# Substitutions in a minibinder against a HicA family toxin

Our target was a HicA family toxin from a type II toxin-antitoxin system.

Target sequence: MRFRGLYRRDGSKCLTRKFPVDAPRSRVIKALEILGFRLVREREHIAMVRENADGSKTPLTMPGHPKIKSSTLRTICTKAGISRDDFLRAYNQT

Starting binder sequence: QPTIKVYKDKNISDVRVSGNRISFTVLHRDEPRRITVEADSPIDVSTSELFLALDSKEGLVFLSLFDKDDEVLFQAVIELN

Predicted structure:
């Protein structure tokens, strides 16, 4: 698998693109809201849904921990069809 | 044989897992409905502890199955309309 780098404003290559470690739950929720998800329920588990243009719905759930593991972020993004780059761009806006 | 721990709200009852099927009863507008969903792969072949979350709200049921490491193995949303 080939690595595709991200670039800094000065044009230099960013060597890695990693999901954040122990991301605060609120930042993750805000990132997902930027990506079109809305919060449905926040208890032991967090439930969110995105309504797509074709009328379909994309669900997303995650454990309701105060901090979200990077492996969890990778898994929820994969299941929801969210690219790593799209998530990271949204996350960095929070 | 996996151990499956279930987290559900009060409107969901009679949760059963067999093979690749998850079934449950959900109370919607005071009417019970029996729902069955099929996962992409057999659930009952895992040797680890699994967690099944079922949440009903806004005419939707949110279903997710995950392991002890928070890896989501299966998820779905069901419209009750």
């Amino acid at each position: 698998m080939r690595f595709r780098g991200l670039y800094r404003r000065d044009g230099s290559k960013c060597l890695t693109r990693k999901f954040p470690v122990d991301a605060p739950r609120s930042r993750v929720i805000k990132a997902l809201e930027i990506l079109g998800f809305r919060l449905v329920r926040e208890r032991e588990h967090i439930a969110m849904v995105r309504e797509n243009a074709d009328g379909s719905k994309t669900p997303l759930t995650m454990p309701g921990h105060p901090k979200i593991k990077s492996s969890t972020l990778r898994t929820i993004c994969t299941k929801a069809g969210i690219s790593r780059d799209d998530f990271l761009r949204a996350y960095n806006q929070t | 044989q996996p151990t499956i721990k279930v987290y559900k709200d009060k409107n969901i009852s009679d949760v059963r897992v067999s093979g690749n099927r998850i079934s449950f009863t959900v109370l919607h507008r005071d009417e019970p409905r029996r729902i069955t969903v099929e996962a992409d792969s057999p659930i009952d072949v895992s040797t680890s502890e699994l967690f099944l979350a079922l949440d009903s709200k806004e005419g939707l049921v949110f279903l997710s199955l995950f392991d002890k490491d928070d890896e989501v193995l299966f998820q779905a949303v069901i419209e009750l309309n």

Every structure and every change in binding here came from prediction, with nothing measured.

## Trial 1: Y7F

We began in a binder loop, where Y7F removed the hydroxyl from a tyrosine. The starting design could not be placed reliably on the target, so Y7 had no contacts we could name.

Predicted affinity was essentially unchanged, and the start remained the current lead, our best design so far. The variant's placement was uncertain too, suggesting that the hydroxyl alone was not the obstacle.

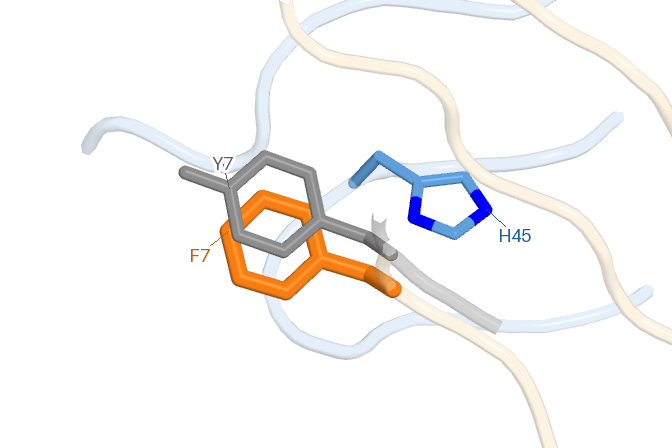
Y7F is shown near target H45, with the old side chain in gray, the new one in orange and the target in blue. Only one of the repeated predictions is pictured each time, with dashes for its possible hydrogen bonds; the text counts only contacts that most of the models share.

## Trial 2: Y7E

At the same position, still without assignable contacts, Y7E exchanged the ring for a flexible, acidic side chain.

The result was a large predicted gain, and this became the current lead. The binder now had a defined position, with E7 resting against target E44 and hydrogen bonding to the backbone of E44 and H45 and to the H45 side chain. It would be tempting to credit those bonds, but shedding a rigid ring may have mattered more.

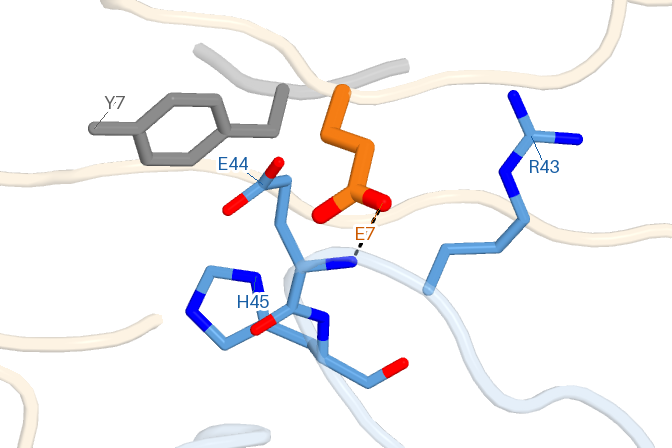
Y7E is shown with target R43, E44 and H45.

## Trial 3: D30G

In another binder loop, D30G removed an aspartate that made no lasting contact with the target.

Predicted affinity fell, so D30 stayed. The glycine found no partner either, while binder E7 and E49 now lay close to the like-charged target E44. Repulsion or a looser loop may have contributed, though no direct contact explained the loss.

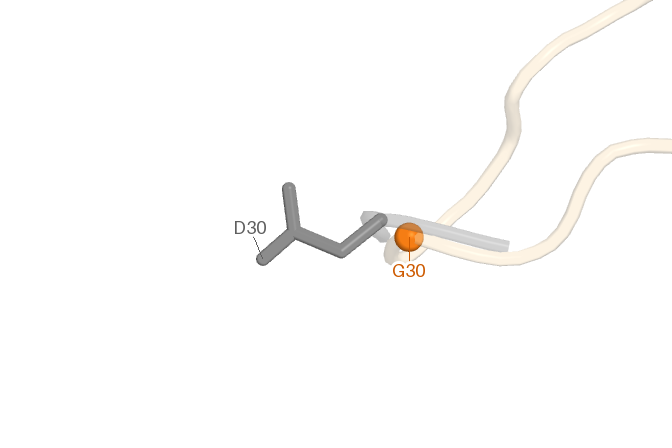
D30G is shown, with no target residue near enough to draw.

## Trial 4: F66Y

On the binder's fifth strand, F66 lay against target H45, T61 and M62. F66Y added a hydroxyl to its ring.

Predicted affinity was far lower, and F66 was retained. The tyrosine touched target H45, M62 and P63 and hydrogen bonded to T61 and the M62 backbone. However, the bonds from binder D70 to target H45 and from binder E71 to target T72 disappeared. Accommodating the hydroxyl probably disturbed that neighboring loop.

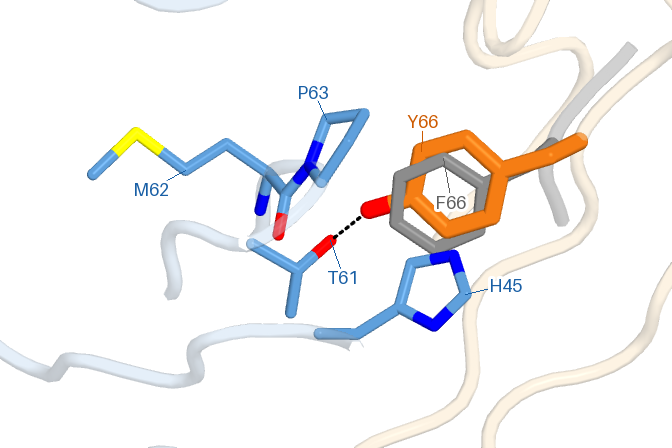
F66Y is shown among target H45, T61, M62 and P63.

## Trial 5: F62G

Along the same strand, F62 covered a hydrophobic patch formed by target V40, A47, V49 and P59. F62G took away its whole side chain.

This brought a large predicted loss, and the current lead stood. The binder no longer settled into a reliable position. Most likely the patch needed a nonpolar partner, and glycine may also have weakened the strand.

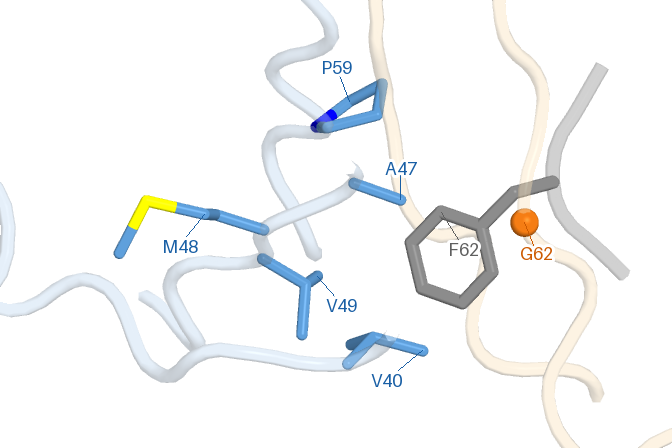
F62G, laid onto the earlier design's pose, is shown with target V40, A47, M48, V49 and P59.

## Trial 6: D9Y

Back in the loop that held E7, binder D9 formed a salt bridge with target R41. D9Y put a neutral aromatic residue there.

Predicted affinity fell steeply, so D9 remained. The tyrosine leaned on R41 and hydrogen bonded to it, but binder E7 lost its bonds to the target backbone, and binder F51 left target A47. The ring's bulk, more than the missing charge, may have pushed the interface out of alignment.

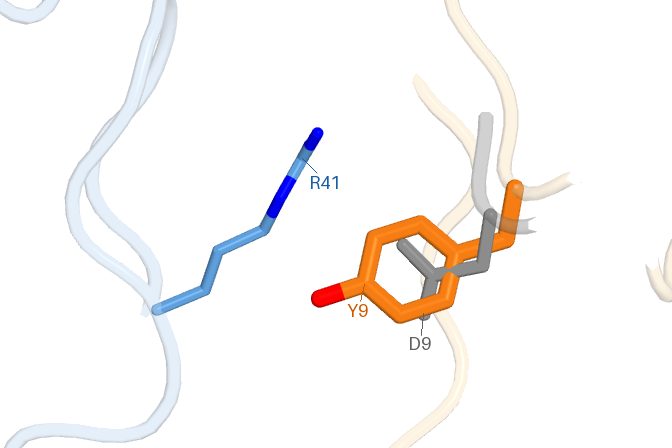
D9Y is shown beside target R41.

## Trial 7: F62W

With F62W, the binder ring lying over target V40, A47, V49 and P59 grew larger.

The predicted loss was large, and the substitution was not kept. Tryptophan traded contact with target P59 for M48, even bonding to its backbone. Meanwhile, binder E7 lost its bonds to the target backbone, and binder D70 lost its bond to target H45. The patch seemed unable to hold so large a group without shifting the binder.

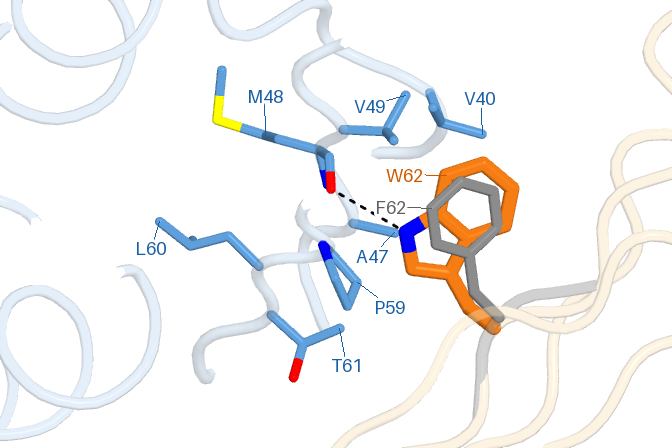
F62W is shown with target residues including V40, A47, M48, V49 and P59.

## Trial 8: E49S, L52Y and F62I

Here three substitutions came together. On the binder's fourth strand, E49S shortened a residue touching target H45, and L52Y replaced one with no steady partner. F62I changed the ring over the hydrophobic patch to a branched aliphatic group.

Predicted affinity rose, and all three joined E7 in the current lead. S49 made no lasting contact, the Y52 backbone took over a hydrogen bond to target R41 from binder L54, and I62 sat against target V40 and A47. Binder K8 and D9 also gained contacts with R41. A closer fit around that arginine may have helped, but no single substitution could be credited.

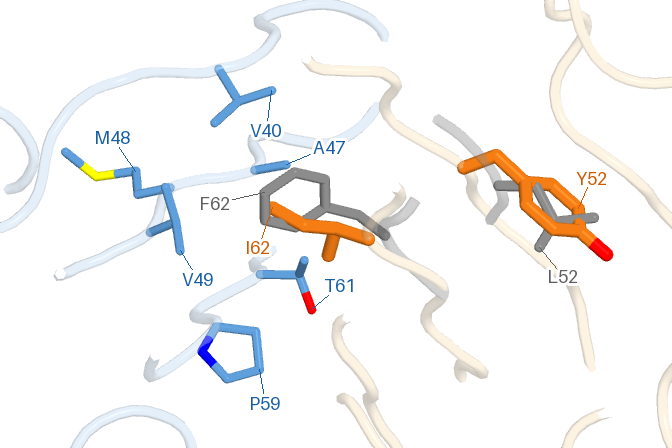
F62I and L52Y are shown with target residues including V40, A47, V49 and P59.

## Trial 9: A53L

Binder A53, also on the fourth strand, nestled against target R41. A53L enlarged its side chain.

Predicted affinity came out lower, so alanine stayed. Leucine reached target V40 as well as R41, but binder K8 lost its backbone bond to R41, and binder E7 lost its hold on target E44. The extra volume probably wedged that loop away.

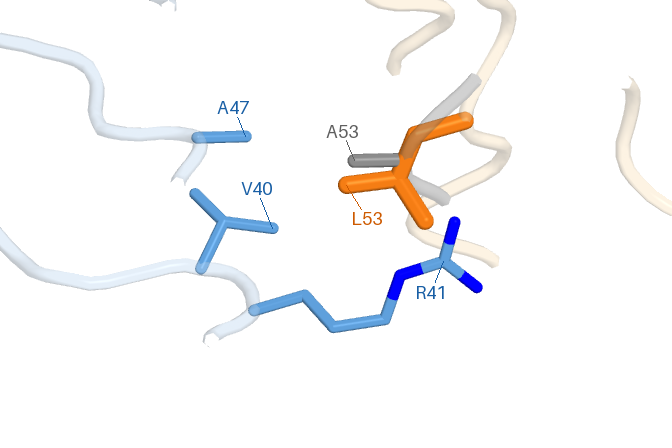
A53L is shown with target V40, R41 and A47.

## Trial 10: D9W, Y52Q and V72L

Next, D9W replaced the salt-bridge partner of target R41, Y52Q changed a residue whose backbone bonded to that arginine, and V72L lengthened a loop residue touching target K79.

Together they gave a predicted loss, and none was carried forward. W9 lay against target R41 and R43, while Q52 and L72 preserved the earlier contacts. Binder D70 stopped packing against target H45, and binder E71 lost its bonds to target S71 and T72. Added bulk in either loop could have been responsible.

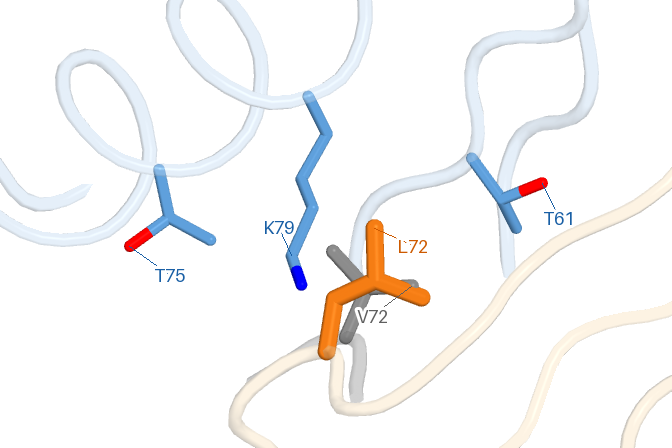
V72L is shown with target T61, T75 and K79.

## Trial 11: L54F, F66L and A76T

This set spanned three binder strands. L54F and A76T changed residues that only grazed target V40 and P59, respectively, while F66L replaced the ring against target H45, T61 and M62.

Predicted affinity held about level, and the current lead was unchanged. F54 and T76 remained peripheral, and L66 touched only H45. Binder E71 and Q75 lost some polar contacts, while binder V72 reached target T61. Position 66 seemed to tolerate a smaller nonpolar residue, although the accompanying substitutions could have masked a cost.

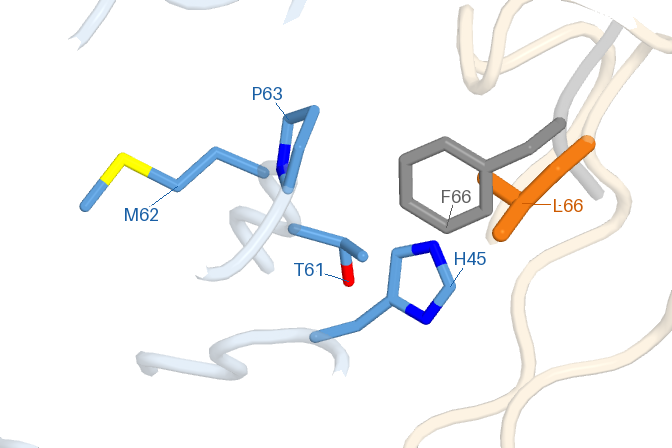
F66L is shown among target H45, T61, M62 and P63.

## Trial 12: L54V

L54V, on its own, shortened the fourth-strand residue that brushed target V40.

There was no appreciable predicted change, so L54 stayed. Valine likewise only skimmed V40, and binder D9 stopped packing against target R41. The side chain at position 54 apparently contributed little.

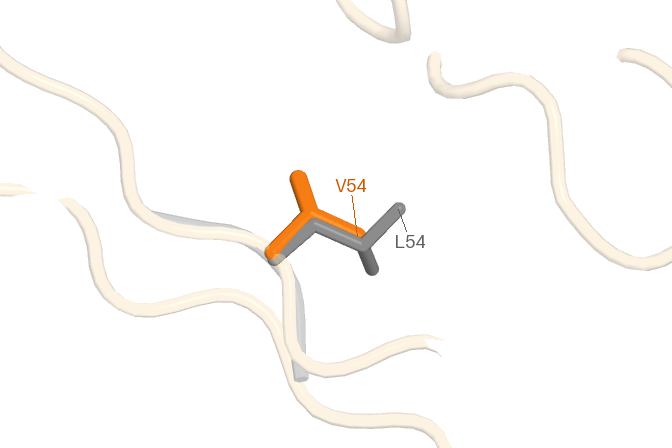
L54V is shown, with no target residue close enough to include.

## Trial 13: E7M

Binder E7 was hydrogen bonded to target H45 and the E44 backbone, while resting close to the negative charge of E44. E7M made it uncharged but left it flexible.

Predicted affinity was about the same, and the current lead kept E7. Methionine lay against H45 without those bonds, and binder K8 and D9 lost some contact with target R41. Relief from repulsion may have offset these losses. Seen beside tyrosine and phenylalanine, this suggested that a slender, flexible shape mattered more here than charge.

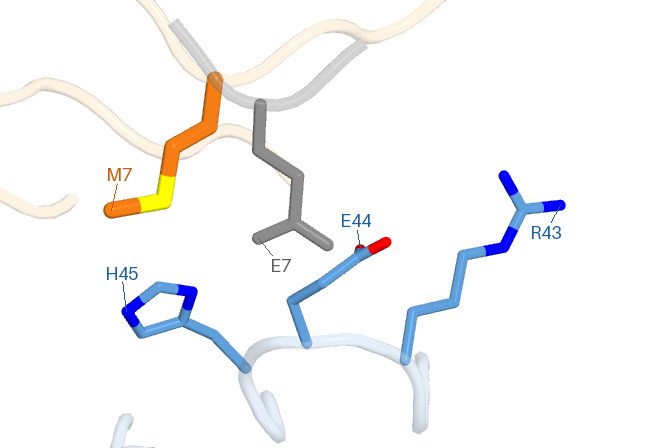
E7M is shown with target R43, E44 and H45.

## Trial 14: D9N

D9N removed the charge, with little change in size, from the loop residue that touched target R41 and formed a salt bridge with it.

Predicted affinity hardly moved, and D9 was retained. Asparagine had no steady target contact, and binder E7 and K8 lost contacts too. The salt bridge therefore looked dispensable, which pointed to bulk as the earlier trouble with tyrosine.

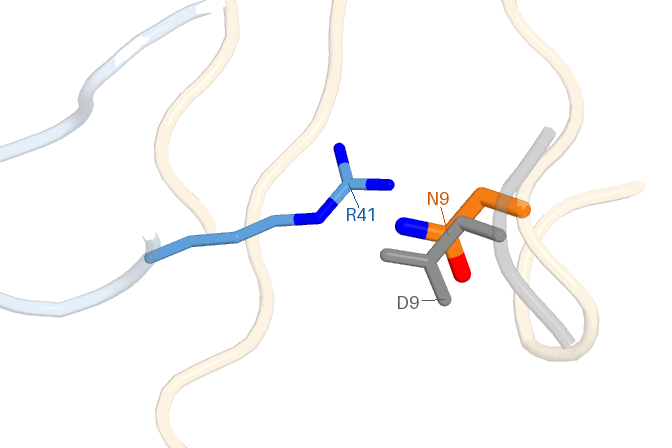
D9N is shown beside target R41.

## Trial 15: D9Y, S64Y and Q75F

Now three polar binder residues became aromatic. D9Y replaced the partner of target R41, and S64Y replaced a fifth-strand serine that touched and bonded to target T61. Q75F replaced a sixth-strand glutamine bonded to the backbone of target P59 and T61 and to the T61 side chain.

Predicted affinity fell sharply, and the current lead stood. The variant could not be placed with confidence, leaving no contacts to interpret. Crowding was plausible, but D9Y alone had already produced a large predicted loss, so the roles of the other two remained unclear.

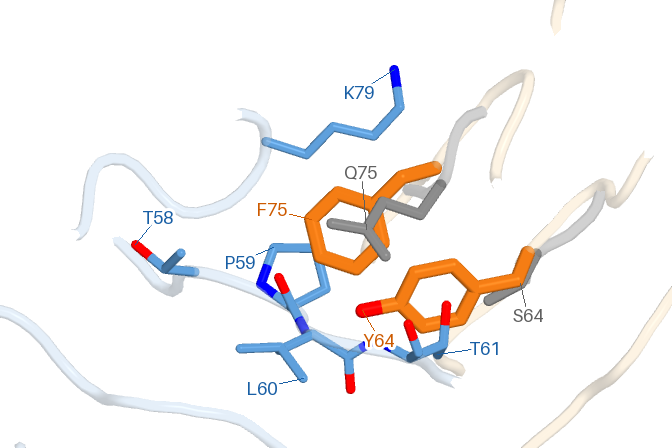
Q75F and S64Y, laid onto the earlier design's pose, are shown with target T58, P59, L60, T61 and K79.

## Trial 16: S64G

S64G removed the small binder side chain that touched target T61 and hydrogen bonded to it.

Predicted affinity was higher, and G64 entered the current lead. Glycine only grazed T61, and binder F51 lost contact with that threonine, while binder Q75 gained packing against target L60. The freed space may have let the neighboring strand settle more comfortably, though the contacts offered only a partial explanation.

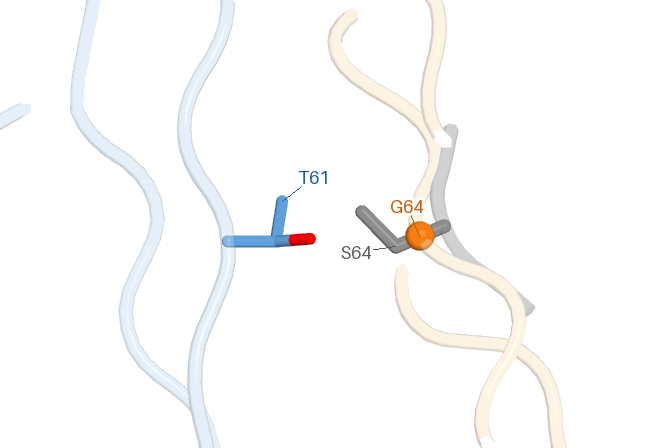
S64G is shown beside target T61.

## Trial 17: Q75L

Binder Q75 now lay against target P59 and L60 while retaining its hydrogen bonds to P59 and T61. Q75L made it nonpolar.

A predicted loss followed, so glutamine stayed. Leucine touched target P59, L60 and T61 but made none of the hydrogen bonds. It probably covered polar groups without offering them a partner.

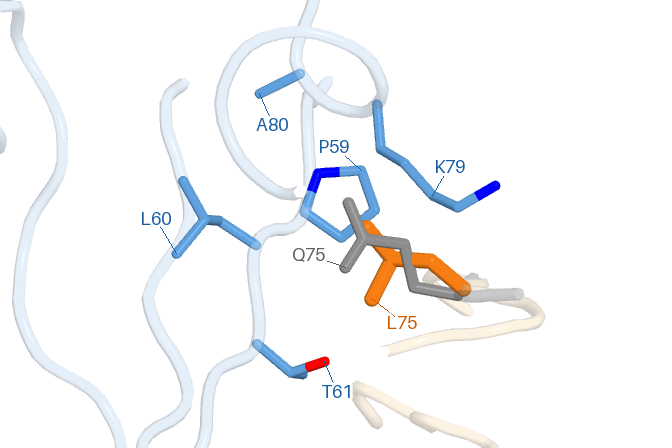
Q75L is shown with target P59, L60, T61, K79 and A80.

## What the predictions favored

The best design overall came from trial 16. It carried Y7E, E49S, L52Y, F62I and S64G, with a confidently modelled interface and far higher predicted affinity than the start.

Final binder sequence: QPTIKVEKDKNISDVRVSGNRISFTVLHRDEPRRITVEADSPIDVSTSSLFYALDSKEGLVILGLFDKDDEVLFQAVIELN

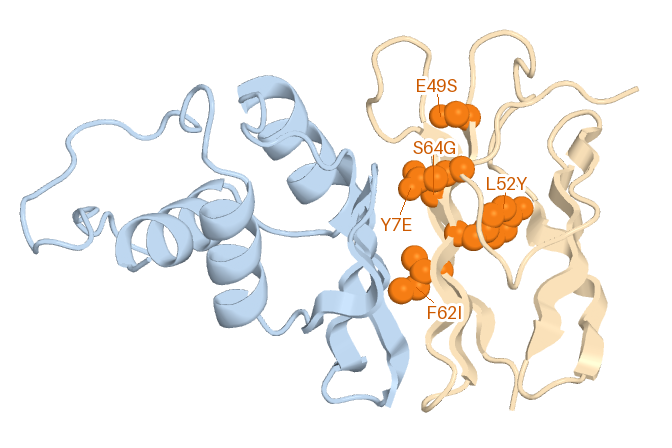
The final complex is shown with the target in pale blue, the binder in pale orange and the side chains that differ from the start as orange spheres.

So what did this target want? At the center, the predictions favored nonpolar side chains of fitting size. Binder I62 covered target V40, A47 and V49, binder F51 met target R41, H45, I46 and A47, and binder F66 met target H45, T61 and M62. Beside them, small residues did best, with alanine at binder position 53 and glycine at 64.

Among the polar contacts, the clearest preference was for binder Q75, bonding to target P59 and T61. Position 7 accepted flexible glutamate or methionine, and position 9 compact aspartate or asparagine. Binder D70 reached target H45 and H65, and binder E71 reached target K69, S71 and T72. Salt bridges also joined binder D55 to target R38 and binder E79 to target K57, though none of these four binder residues was varied.

The predictions argued against aromatic rings at binder positions 7 and 9, glycine at 30 or 62, tryptophan at 62, tyrosine at 66, and leucine at 53 or 75. They generally favored side chains that fitted their own site without disturbing contacts elsewhere.